# Reading a nanobody interface on a BLUF domain protein

The target, a BLUF domain-containing protein from Planctomycetia: MYQRILYTSRATNQISLRNVYDIIHTAHSHNNTLGITGALLFMDGYFIQMLEGLPIAVQTRFARIQRDRRHYDINVRIDEQTTSLAFPLEFMALRAGAEIDPDVLREHRYEPGLPADRYDGEQIKSFMMSCFAEPVLA

The starting binder, a 118-residue nanobody: QVKLEESGGGLVQAGGSLRLSCAASGRTFSINEMGWFRQTPGKERELVAAISMFDGRTHYADSVKGRFTISRDNAKSTVYLQMNSLKPEDTAVYYCAAKDILTGETYWGPGTQVTVSS

The predicted pose of the binder on its target:
């Protein structure tokens, strides 16, 4: 049984796509030992992230994410148990807004920050899955 | 700037195999995905296979699934396309492509001819 957390947050103006890429790239280089998988979107100054794995690992990682001063307004949109992974086998898939198919943005009626009064957690999960459904080159 | 150089194309009999290579050089740190397209005269380029240089996730066109395998060597900034069980309809110019996550630019190689005779 896995835990899935999906959250949105707002990046501080001190964080950039280059910074995000370097952080995740370095983590891939140092090997992921926590057994956490997922996906991260960095779009319009917001993070949208899904974390999946064993509950203790996910909870430990999310506690660190909540203390990270490089983002704020952290809003948990999904917190559930699951028997399957939406983003299996890799530390963290990563895409930035420029890599997202405009048709996916239109189909999901994307708005920066995915406001909670207009998007529920399942809509955001569906949006994330669509953002990663095709390779960036397609 | 990023430069792509392909190798490994040529003439092969139907049922045979070829392995294409594409080496990226220059400012390659931010290349997030690389892959192969192919084009026959009079048609649009089509994506054949792609691999994330970031997490290794692969994608294949339906017409090549089970026959082609894309792989990567991040230390050399190189991707490979192993093409097995080749068919005459695989005949095309094959282009390497690379996507830069920081700039959004797509870089293209000059292309290599693959010809599969029956």
């Amino acid at each position: 049984m896995y835990q899935r957390i999906l959250y949105t947050s707002r990046a501080t103006n001190q964080i950039s796509l280059r910074n995000v890429y370097d952080i995740i790239h370095t983590a891939h280089s140092h090997n992921n030992t926590l057994g956490i998988t997922g996906a991260l979107l960095f779009m319009d100054g917001y993070f949208i992230q899904m974390l999946e794995g064993l509950p203790i690992a996910v909870q430990t990682r999310f506690a660190r994410i909540q203390r990270d001063r490089r983002h704020y307004d952290i809003n948990v949109r999904i917190d559930e148990q699951t028997t399957s992974l939406a983003f299996p086998l890799e530390f963290m898939a990563l895409r930035a807004g420029a890599e997202i198919d405009p048709d996916v943005l239109r189909e999901h009626r994307y708005e920066p920050g995915l406001p909670a009064d207009r998007y529920d957690g399942e809509q955001i999960k569906s949006f994330m899955m669509s953002c990663f459904a095709e390779p960036v080159l397609a | 700037q990023v430069k792509l150089e392909e190798s490994g194309g040529g003439l092969v009999q139907a049922g045979g195999s070829l392995r294409l290579s594409c080496a990226a050089s220059g400012r390659t740190f931010s290349i997030n995905e690389m892959g192969w397209f192919r084009q026959t005269p009079g048609k649009e380029r089509e994506l054949v296979a792609a691999i994330s240089m970031f997490d290794g996730r692969t994608h294949y066109a339906d017409s090549v699934k089970g026959r082609f395998t894309i792989s990567r060597d991040n230390a050399k900034s190189t991707v490979y396309l192993q093409m097995n069980s080749l068919k005459p309809e695989d005949t095309a110019v094959y282009y390497c492509a690379a996507k830069d996550i920081l700039t959004g630019e797509t870089y293209w190689g000059p292309g290599t001819q693959v010809t599969v005779s029956s």

The site on the target includes a helical surface carrying Leu17, Arg18, Tyr21, His25 and His28, a strand running from Leu94 to Ala96, the nearby Glu99, and a tail from Pro135 to Ala138. The nanobody meets it with its three CDR loops and part of its framework. Numbering is sequential along each chain and follows no antibody scheme.

Every structure and every effect on binding described here is a computational prediction, not a measurement. Each mutant is built from the best design so far, called the template, and compared with it. Mutations are always in the binder.

## The edges of CDR2 and CDR3

Problem: What does D55F/I101Y/G104N do to the starting design?

Solution: It ranks about the same, so the template stays. Binder Phe55 rests on target Ile24, His28 and Leu94, where the aspartate made only glancing contact. Binder Asn104 hydrogen-bonds to the backbone of target Ala98. Binder Tyr101 keeps target Tyr21 and gains Leu17, but gives up Leu94 and Glu99. Gains and losses may cancel.

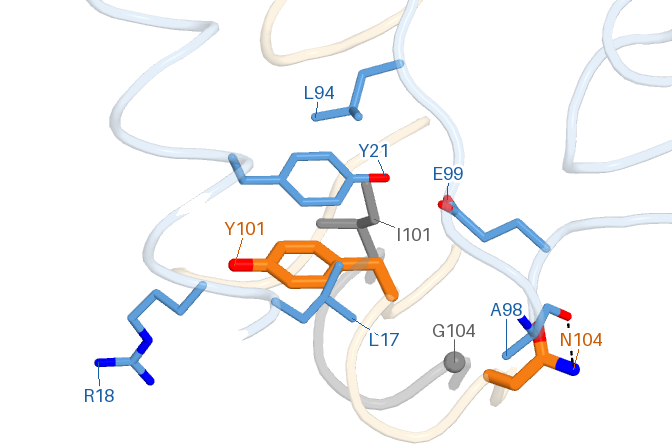
I101Y and G104N near target Leu17, Tyr21, Leu94 and Ala98, with old side chains gray, new ones orange and target residues blue. Throughout, dashed lines are the polar contacts of just the one model drawn; the text goes by what most predictions agree on, which may be fewer bonds.

Problem: How does R57K/L102G/T106Y compare?

Solution: It is a poorer predicted binder, with no reliable placement on the target. Binder Arg57 and Thr106 only graze the target in the template, but Leu102 lies against target Leu17 and Arg18. Glycine has no side chain to offer them, making it a plausible, unproven cause.

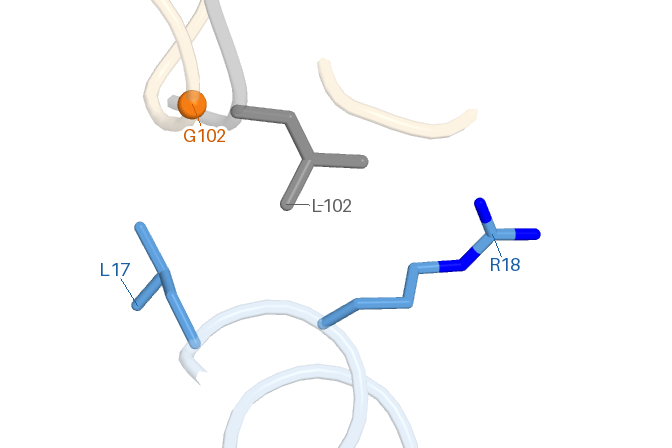
L102G beside target Leu17 and Arg18, overlaid on the template's pose.

Problem: What follows from D55G alone?

Solution: The mutant is predicted to bind far better and becomes the template. Binder Asp55 brushed target His28, Glu90, Met92 and Ala93, whereas Gly55 makes no lasting contact. The gain may come from removing an acid near target Glu90. Phenylalanine also removed that charge, in a mutant with no net gain, so glycine's small size or flexible backbone may matter too.

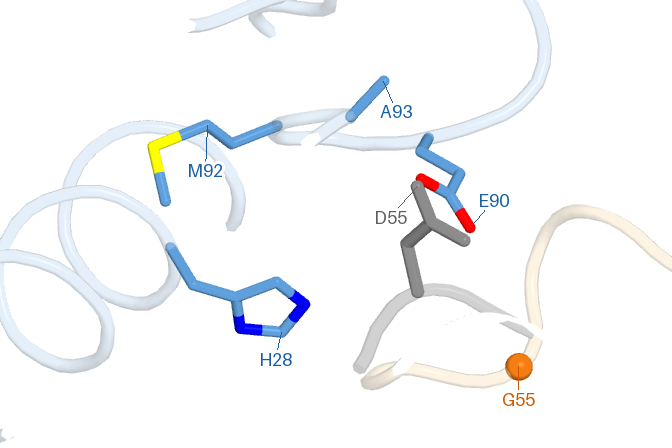
D55G near target His28, Glu90, Met92 and Ala93.

## The target's tail and the region around Ala98

Problem: Where does E33T/T103S/G104T rank?

Solution: It ranks far worse, and its binding geometry is uncertain. In the template, CDR1's Glu33 lies along target Pro135, Val136 and Leu137 and hydrogen-bonds to the backbone of the last two. Threonine is probably too short to do this. Binder positions 103 and 104 only skim target Ala98, though their mutations could contribute.

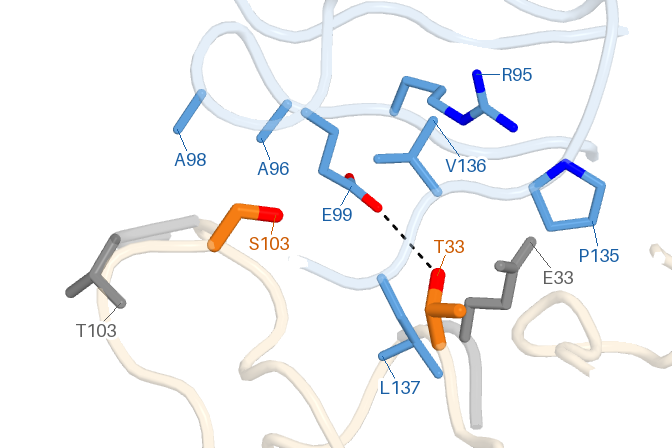
E33T and T103S with target Ala98, Glu99 and Pro135 to Leu137.

Problem: And G104R by itself?

Solution: The predicted effect is negative. Binder Arg104 settles against target Ala98, which glycine scarcely reached. Meanwhile binder Phe29 shifts from target Leu17 to Arg18, and binder Asn32 loses a hydrogen bond to the target's Leu94 backbone. These changes do not clearly explain the decline, but they show that an added contact need not help.

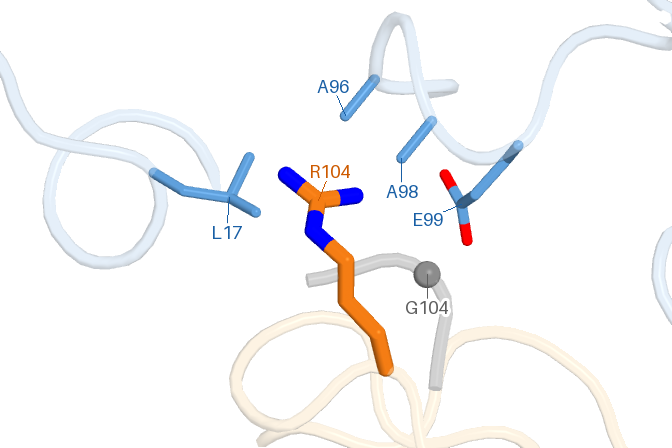
G104R near target Leu17, Ala96, Ala98 and Glu99.

## The surface around target Tyr21 and Leu94

Problem: What comes of F54L/K99R/I101F?

Solution: This is a better predicted binder, and all three mutations enter the template. Binder Ile101 touched target Leu94, Ala96 and Glu99. Phe101 keeps these and adds Leu17, Tyr21 and Arg95, its broad ring bridging helix and strand. Binder Leu54 gives up target Ile24, gains Tyr21 and Leu94, and hydrogen-bonds through its backbone to His28. Binder Arg99 keeps target Val136 but loses Leu137. Fuller nonpolar packing is a likely explanation, although no mutation can be credited separately.

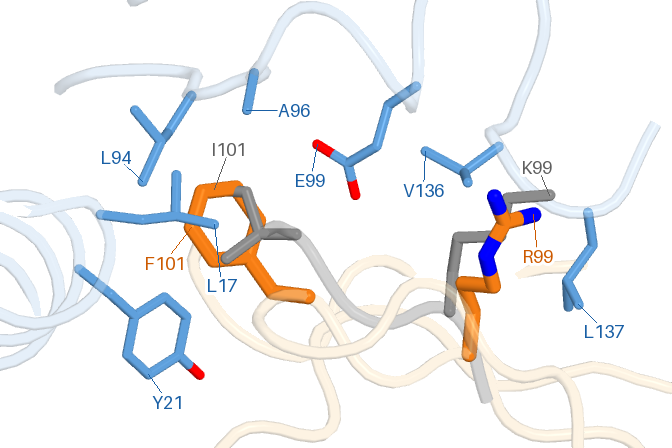
I101F and K99R with target Leu17, Tyr21, Leu94, Val136 and Leu137.

Problem: What is the effect of L54T?

Solution: It is predicted to be strongly damaging and is not kept. Binder Thr54 still touches target His28 and makes a hydrogen bond to Glu90, but it loses Tyr21, His25, Leu94 and the backbone bond to His28. One new polar contact apparently cannot replace leucine's longer, nonpolar reach.

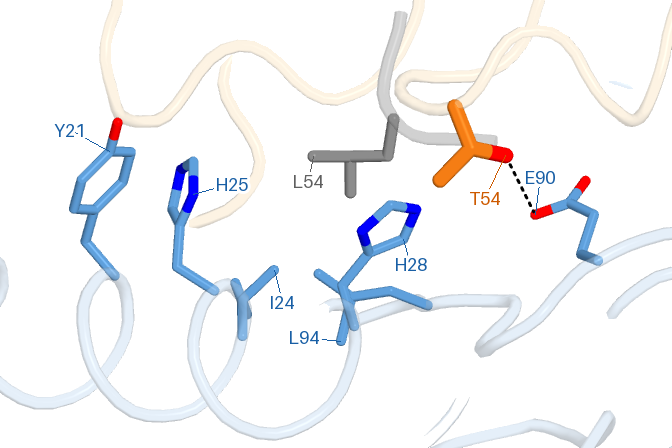
L54T among target Tyr21, His25, His28, Glu90 and Leu94.

Problem: How does E33D/L54M/F101Y fare?

Solution: It is predicted to bind far worse, and no dependable complex emerges. Each mutation looks conservative, but each alters a well-connected residue. Aspartate shortens the reach to the target's tail, methionine changes the shape against His25 and Leu94, and tyrosine adds a hydroxyl to a ring with many neighbours. Their effects cannot be separated.

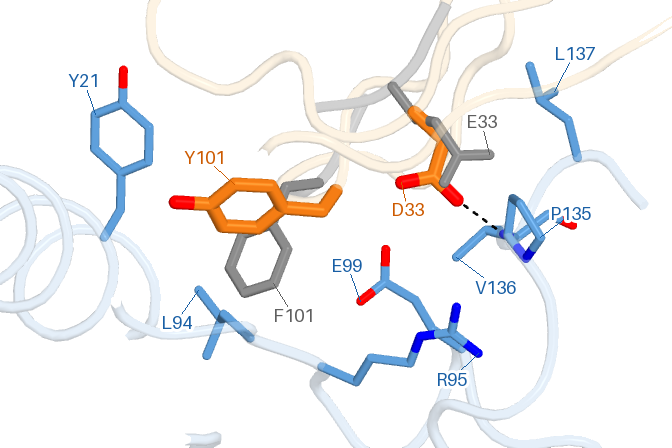
F101Y and E33D with target Tyr21, Leu94, Glu99 and Pro135 to Leu137.

Problem: What about M34K/L54T/T106L?

Solution: The mutant ranks far worse. Binder positions 34 and 106 hardly touch target Leu137, before or after. Binder Thr54 again trades leucine's packing for a bond to target Glu90. The nanobody also shifts, and its Phe101 leaves target Leu17. Since L54T alone is predicted to be very damaging, it could account for the result.

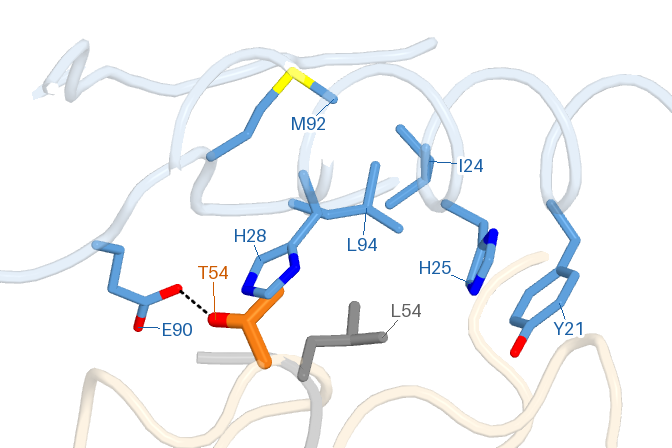
L54T with target Tyr21, His25, His28, Glu90, Met92 and Leu94.

## CDR1 and CDR3 across the strand and tail

Problem: What happens with N32Q/R99A/F101L?

Solution: The predicted effect is strongly negative. Binder Asn32 hydrogen-bonded to target Glu99, while the longer Gln32 finds no steady partner. Binder Leu101 only grazes target Leu94, Ala96 and Glu99, a remnant of phenylalanine's coverage. Binder Ala99 still meets target Val136 and adds Leu137, so the visible losses point to positions 32 and 101.

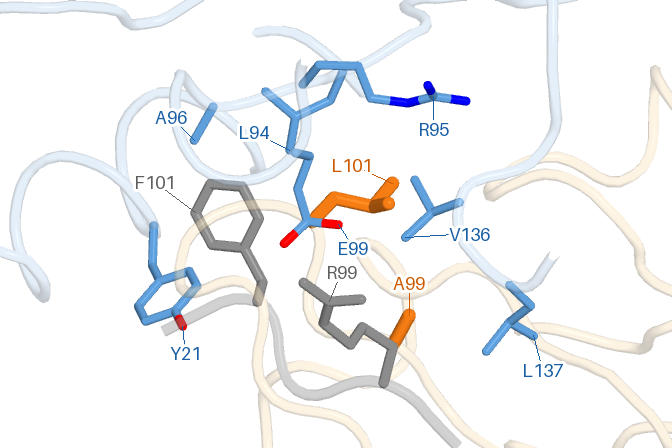
F101L and R99A with target Tyr21, Leu94, Glu99, Val136 and Leu137.

Problem: How does the site respond to A97F/R99W/F101Y?

Solution: The mutant is a much poorer predicted binder and cannot be placed with confidence. In the template, binder Ala97 meets target Leu137 and binder Arg99 meets Val136. Large rings at both positions may crowd the tail, and the added hydroxyl at binder position 101 is another possible factor.

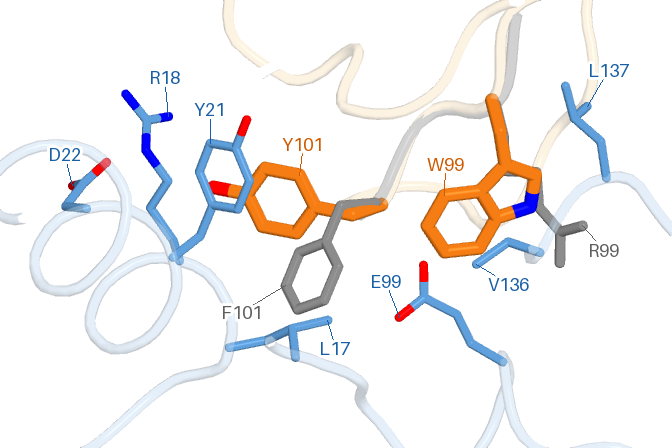
F101Y and R99W near target Leu17, Tyr21, Val136 and Leu137, overlaid on the template's pose.

Problem: Where does I31L/N32S/F101Y leave the design?

Solution: It ranks far worse, again without a trustworthy pose. Binder Ile31 only brushed target Tyr21, but shortening Asn32 risks its bond to target Glu99. Tyr101 recurs in these poorly placed mutants, which makes it suspect. However, it is never tested alone, and it appeared earlier in a mutant that held its rank.

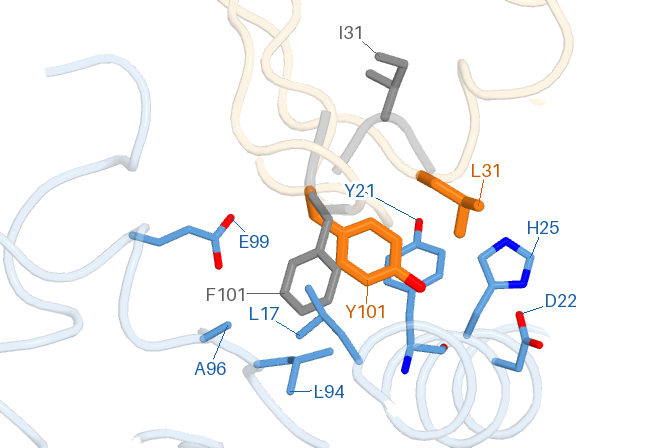
F101Y and I31L near target Leu17, Tyr21, His25 and Leu94, overlaid on the template's pose.

## CDR2 beside target Glu90

Problem: What is the result of G55S/R57K/F101I?

Solution: The set is predicted to be tolerated, with no clear gain, so the template stays. Binder Ser55 hydrogen-bonds to target Glu90, and Lys57 preserves the salt bridge that Arg57 now makes with that acid. Binder Ile101 loses target Arg95 and Ala96 but holds Leu17, Tyr21, Leu94 and Glu99. Charge pairing and most of the packing survive, which may be why little changes.

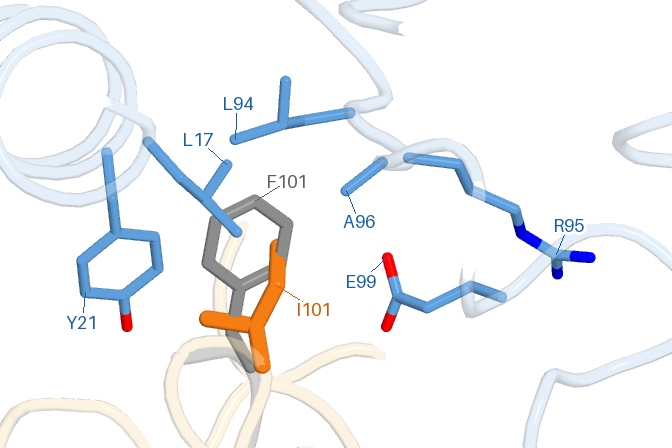
F101I among target Leu17, Tyr21, Leu94, Arg95, Ala96 and Glu99.

Problem: How is G35N/L54I/G55L predicted to behave?

Solution: It is predicted to bind far worse, with no settled position on the target. Isoleucine branches close to the backbone, as threonine does, and may not reproduce binder Leu54's fit against target Tyr21, His25 and Leu94. Both replaced glycines made little contact, so side chains there might instead disturb the nanobody's own shape.

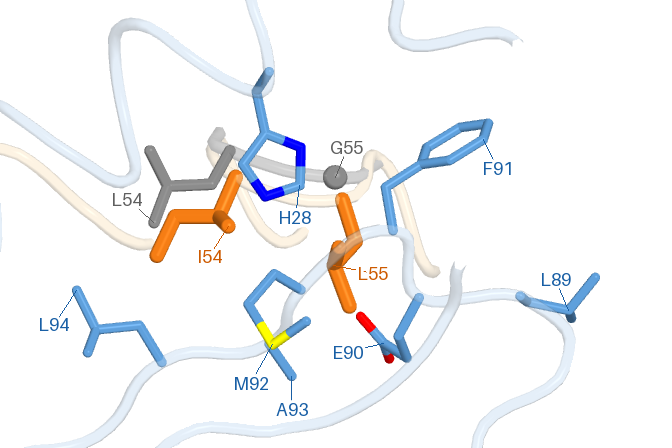
L54I and G55L near target His28, Glu90 and Leu94, overlaid on the template's pose.

Problem: What does G35H/G55E/R57Q bring?

Solution: Its predicted effect is severely negative. Binder Glu55 gains backbone partners in target Phe91 and Met92, but puts a negative charge beside Glu90 just as Gln57 removes the salt bridge there. Binder His35, replacing a glycine that barely reached the tail, bonds to the backbone of target Leu137, while binder Glu33 loses its hold on that residue. Binder Asn32 also loses target Glu99. Repulsion and displaced contacts probably outweigh the new bonds.

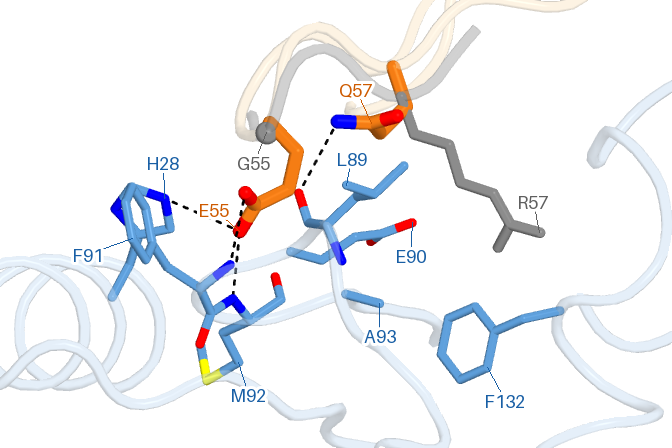
G55E and R57Q with target Leu89, Glu90, Phe91 and Met92.

## The loops along the helix and tail

Problem: How does F29H/E33K/A97V rank?

Solution: It ranks far worse, and the model finds no convincing complex. Binder Glu33 accepted hydrogen bonds from the target's tail backbone, something a lysine side chain cannot do. Valine adds bulk against target Leu137, and histidine changes the ring lying on target Arg18 and Tyr21. The charge reversal is a reasonable suspect, though it is not isolated.

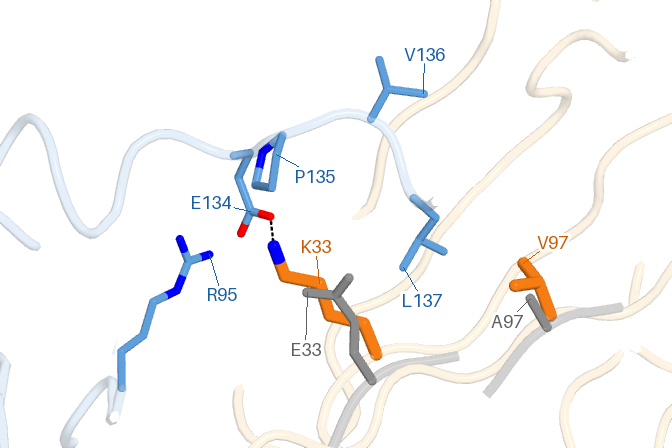
E33K and A97V with target Arg95 and Glu134 to Leu137.

Problem: What do we get from F29D/I31F/L102V?

Solution: The combination is predicted to be advantageous and becomes the template. Binder Phe29 lay against target Arg18 and Tyr21, whereas Asp29 forms a salt bridge with Arg18 and also bonds to it through its backbone. Binder Phe31 takes over the backbone hydrogen bond to target Tyr21, which Ile31 scarcely touched. Binder Val102 keeps target Arg18 but loses Leu17. The charge pairing may drive the gain, despite binder Arg27 now sitting near the like-charged Arg18, but the three mutations share the credit.

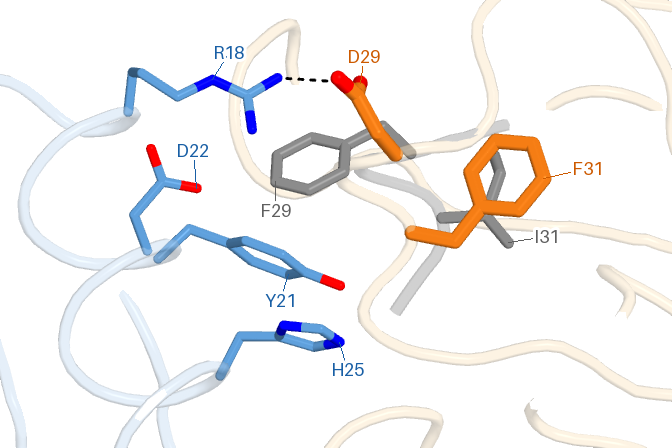
F29D and I31F beside target Arg18, Tyr21, Asp22 and His25.

Problem: What is the outcome of L54Q/R57V/R99F?

Solution: This is a far poorer predicted binder with an unresolved pose, and it is not kept. Glutamine puts a polar group where binder Leu54 met target Tyr21, His25 and Leu94. Valine can supply neither binder Arg57's salt bridge to target Glu90 nor its bond to the Phe132 backbone. Phenylalanine reshapes the contact with target Val136. Any of these could contribute.

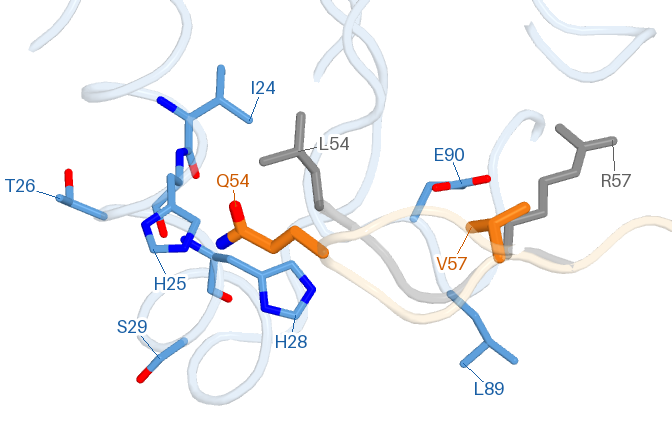
L54Q and R57V near target His25, His28, Leu89 and Glu90, overlaid on the template's pose.

## The whole interface

The best design carries F29D/I31F/F54L/D55G/K99R/I101F/L102V. It is predicted to bind far better than the start, and its interface is modelled with confidence.

Its sequence: QVKLEESGGGLVQAGGSLRLSCAASGRTDSFNEMGWFRQTPGKERELVAAISMLGGRTHYADSVKGRFTISRDNAKSTVYLQMNSLKPEDTAVYYCAARDFVTGETYWGPGTQVTVSS

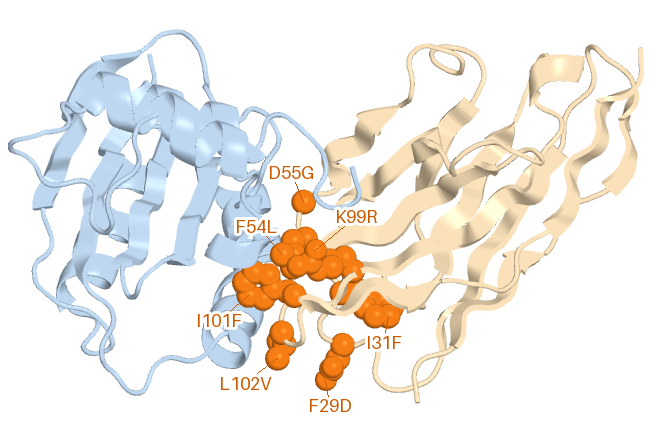
The final complex, with the target pale blue, the binder pale orange and side chains that differ from the start as orange spheres.

The predictions favor nonpolar side chains on the surface around target Tyr21 and Leu94. Leucine suits binder position 54, where threonine is strongly disfavored. Phenylalanine at binder position 101 spans helix and strand, and isoleucine is tolerated there in one combination.

Around this patch, they favor complementary polar groups: binder Asp29 against target Arg18, binder Asn32 against target Glu99, and a positive side chain at binder position 57 against target Glu90. Binder position 55 is best left small and uncharged, with glycine giving the clearest single gain.

At the target's tail, the favored designs keep binder Glu33 bonded to the backbone of Val136 and Leu137, while binder Phe37, Leu47, Ala50, His59, Ala97 and Arg99 provide packing.

The predictions argue against an acid near target Glu90 and against arginine at binder position 104. Less firmly, because the evidence comes from combined mutations, they also discourage replacing binder Glu33 or Asn32, adding bulk at positions 35 and 97, and using tyrosine or leucine at position 101.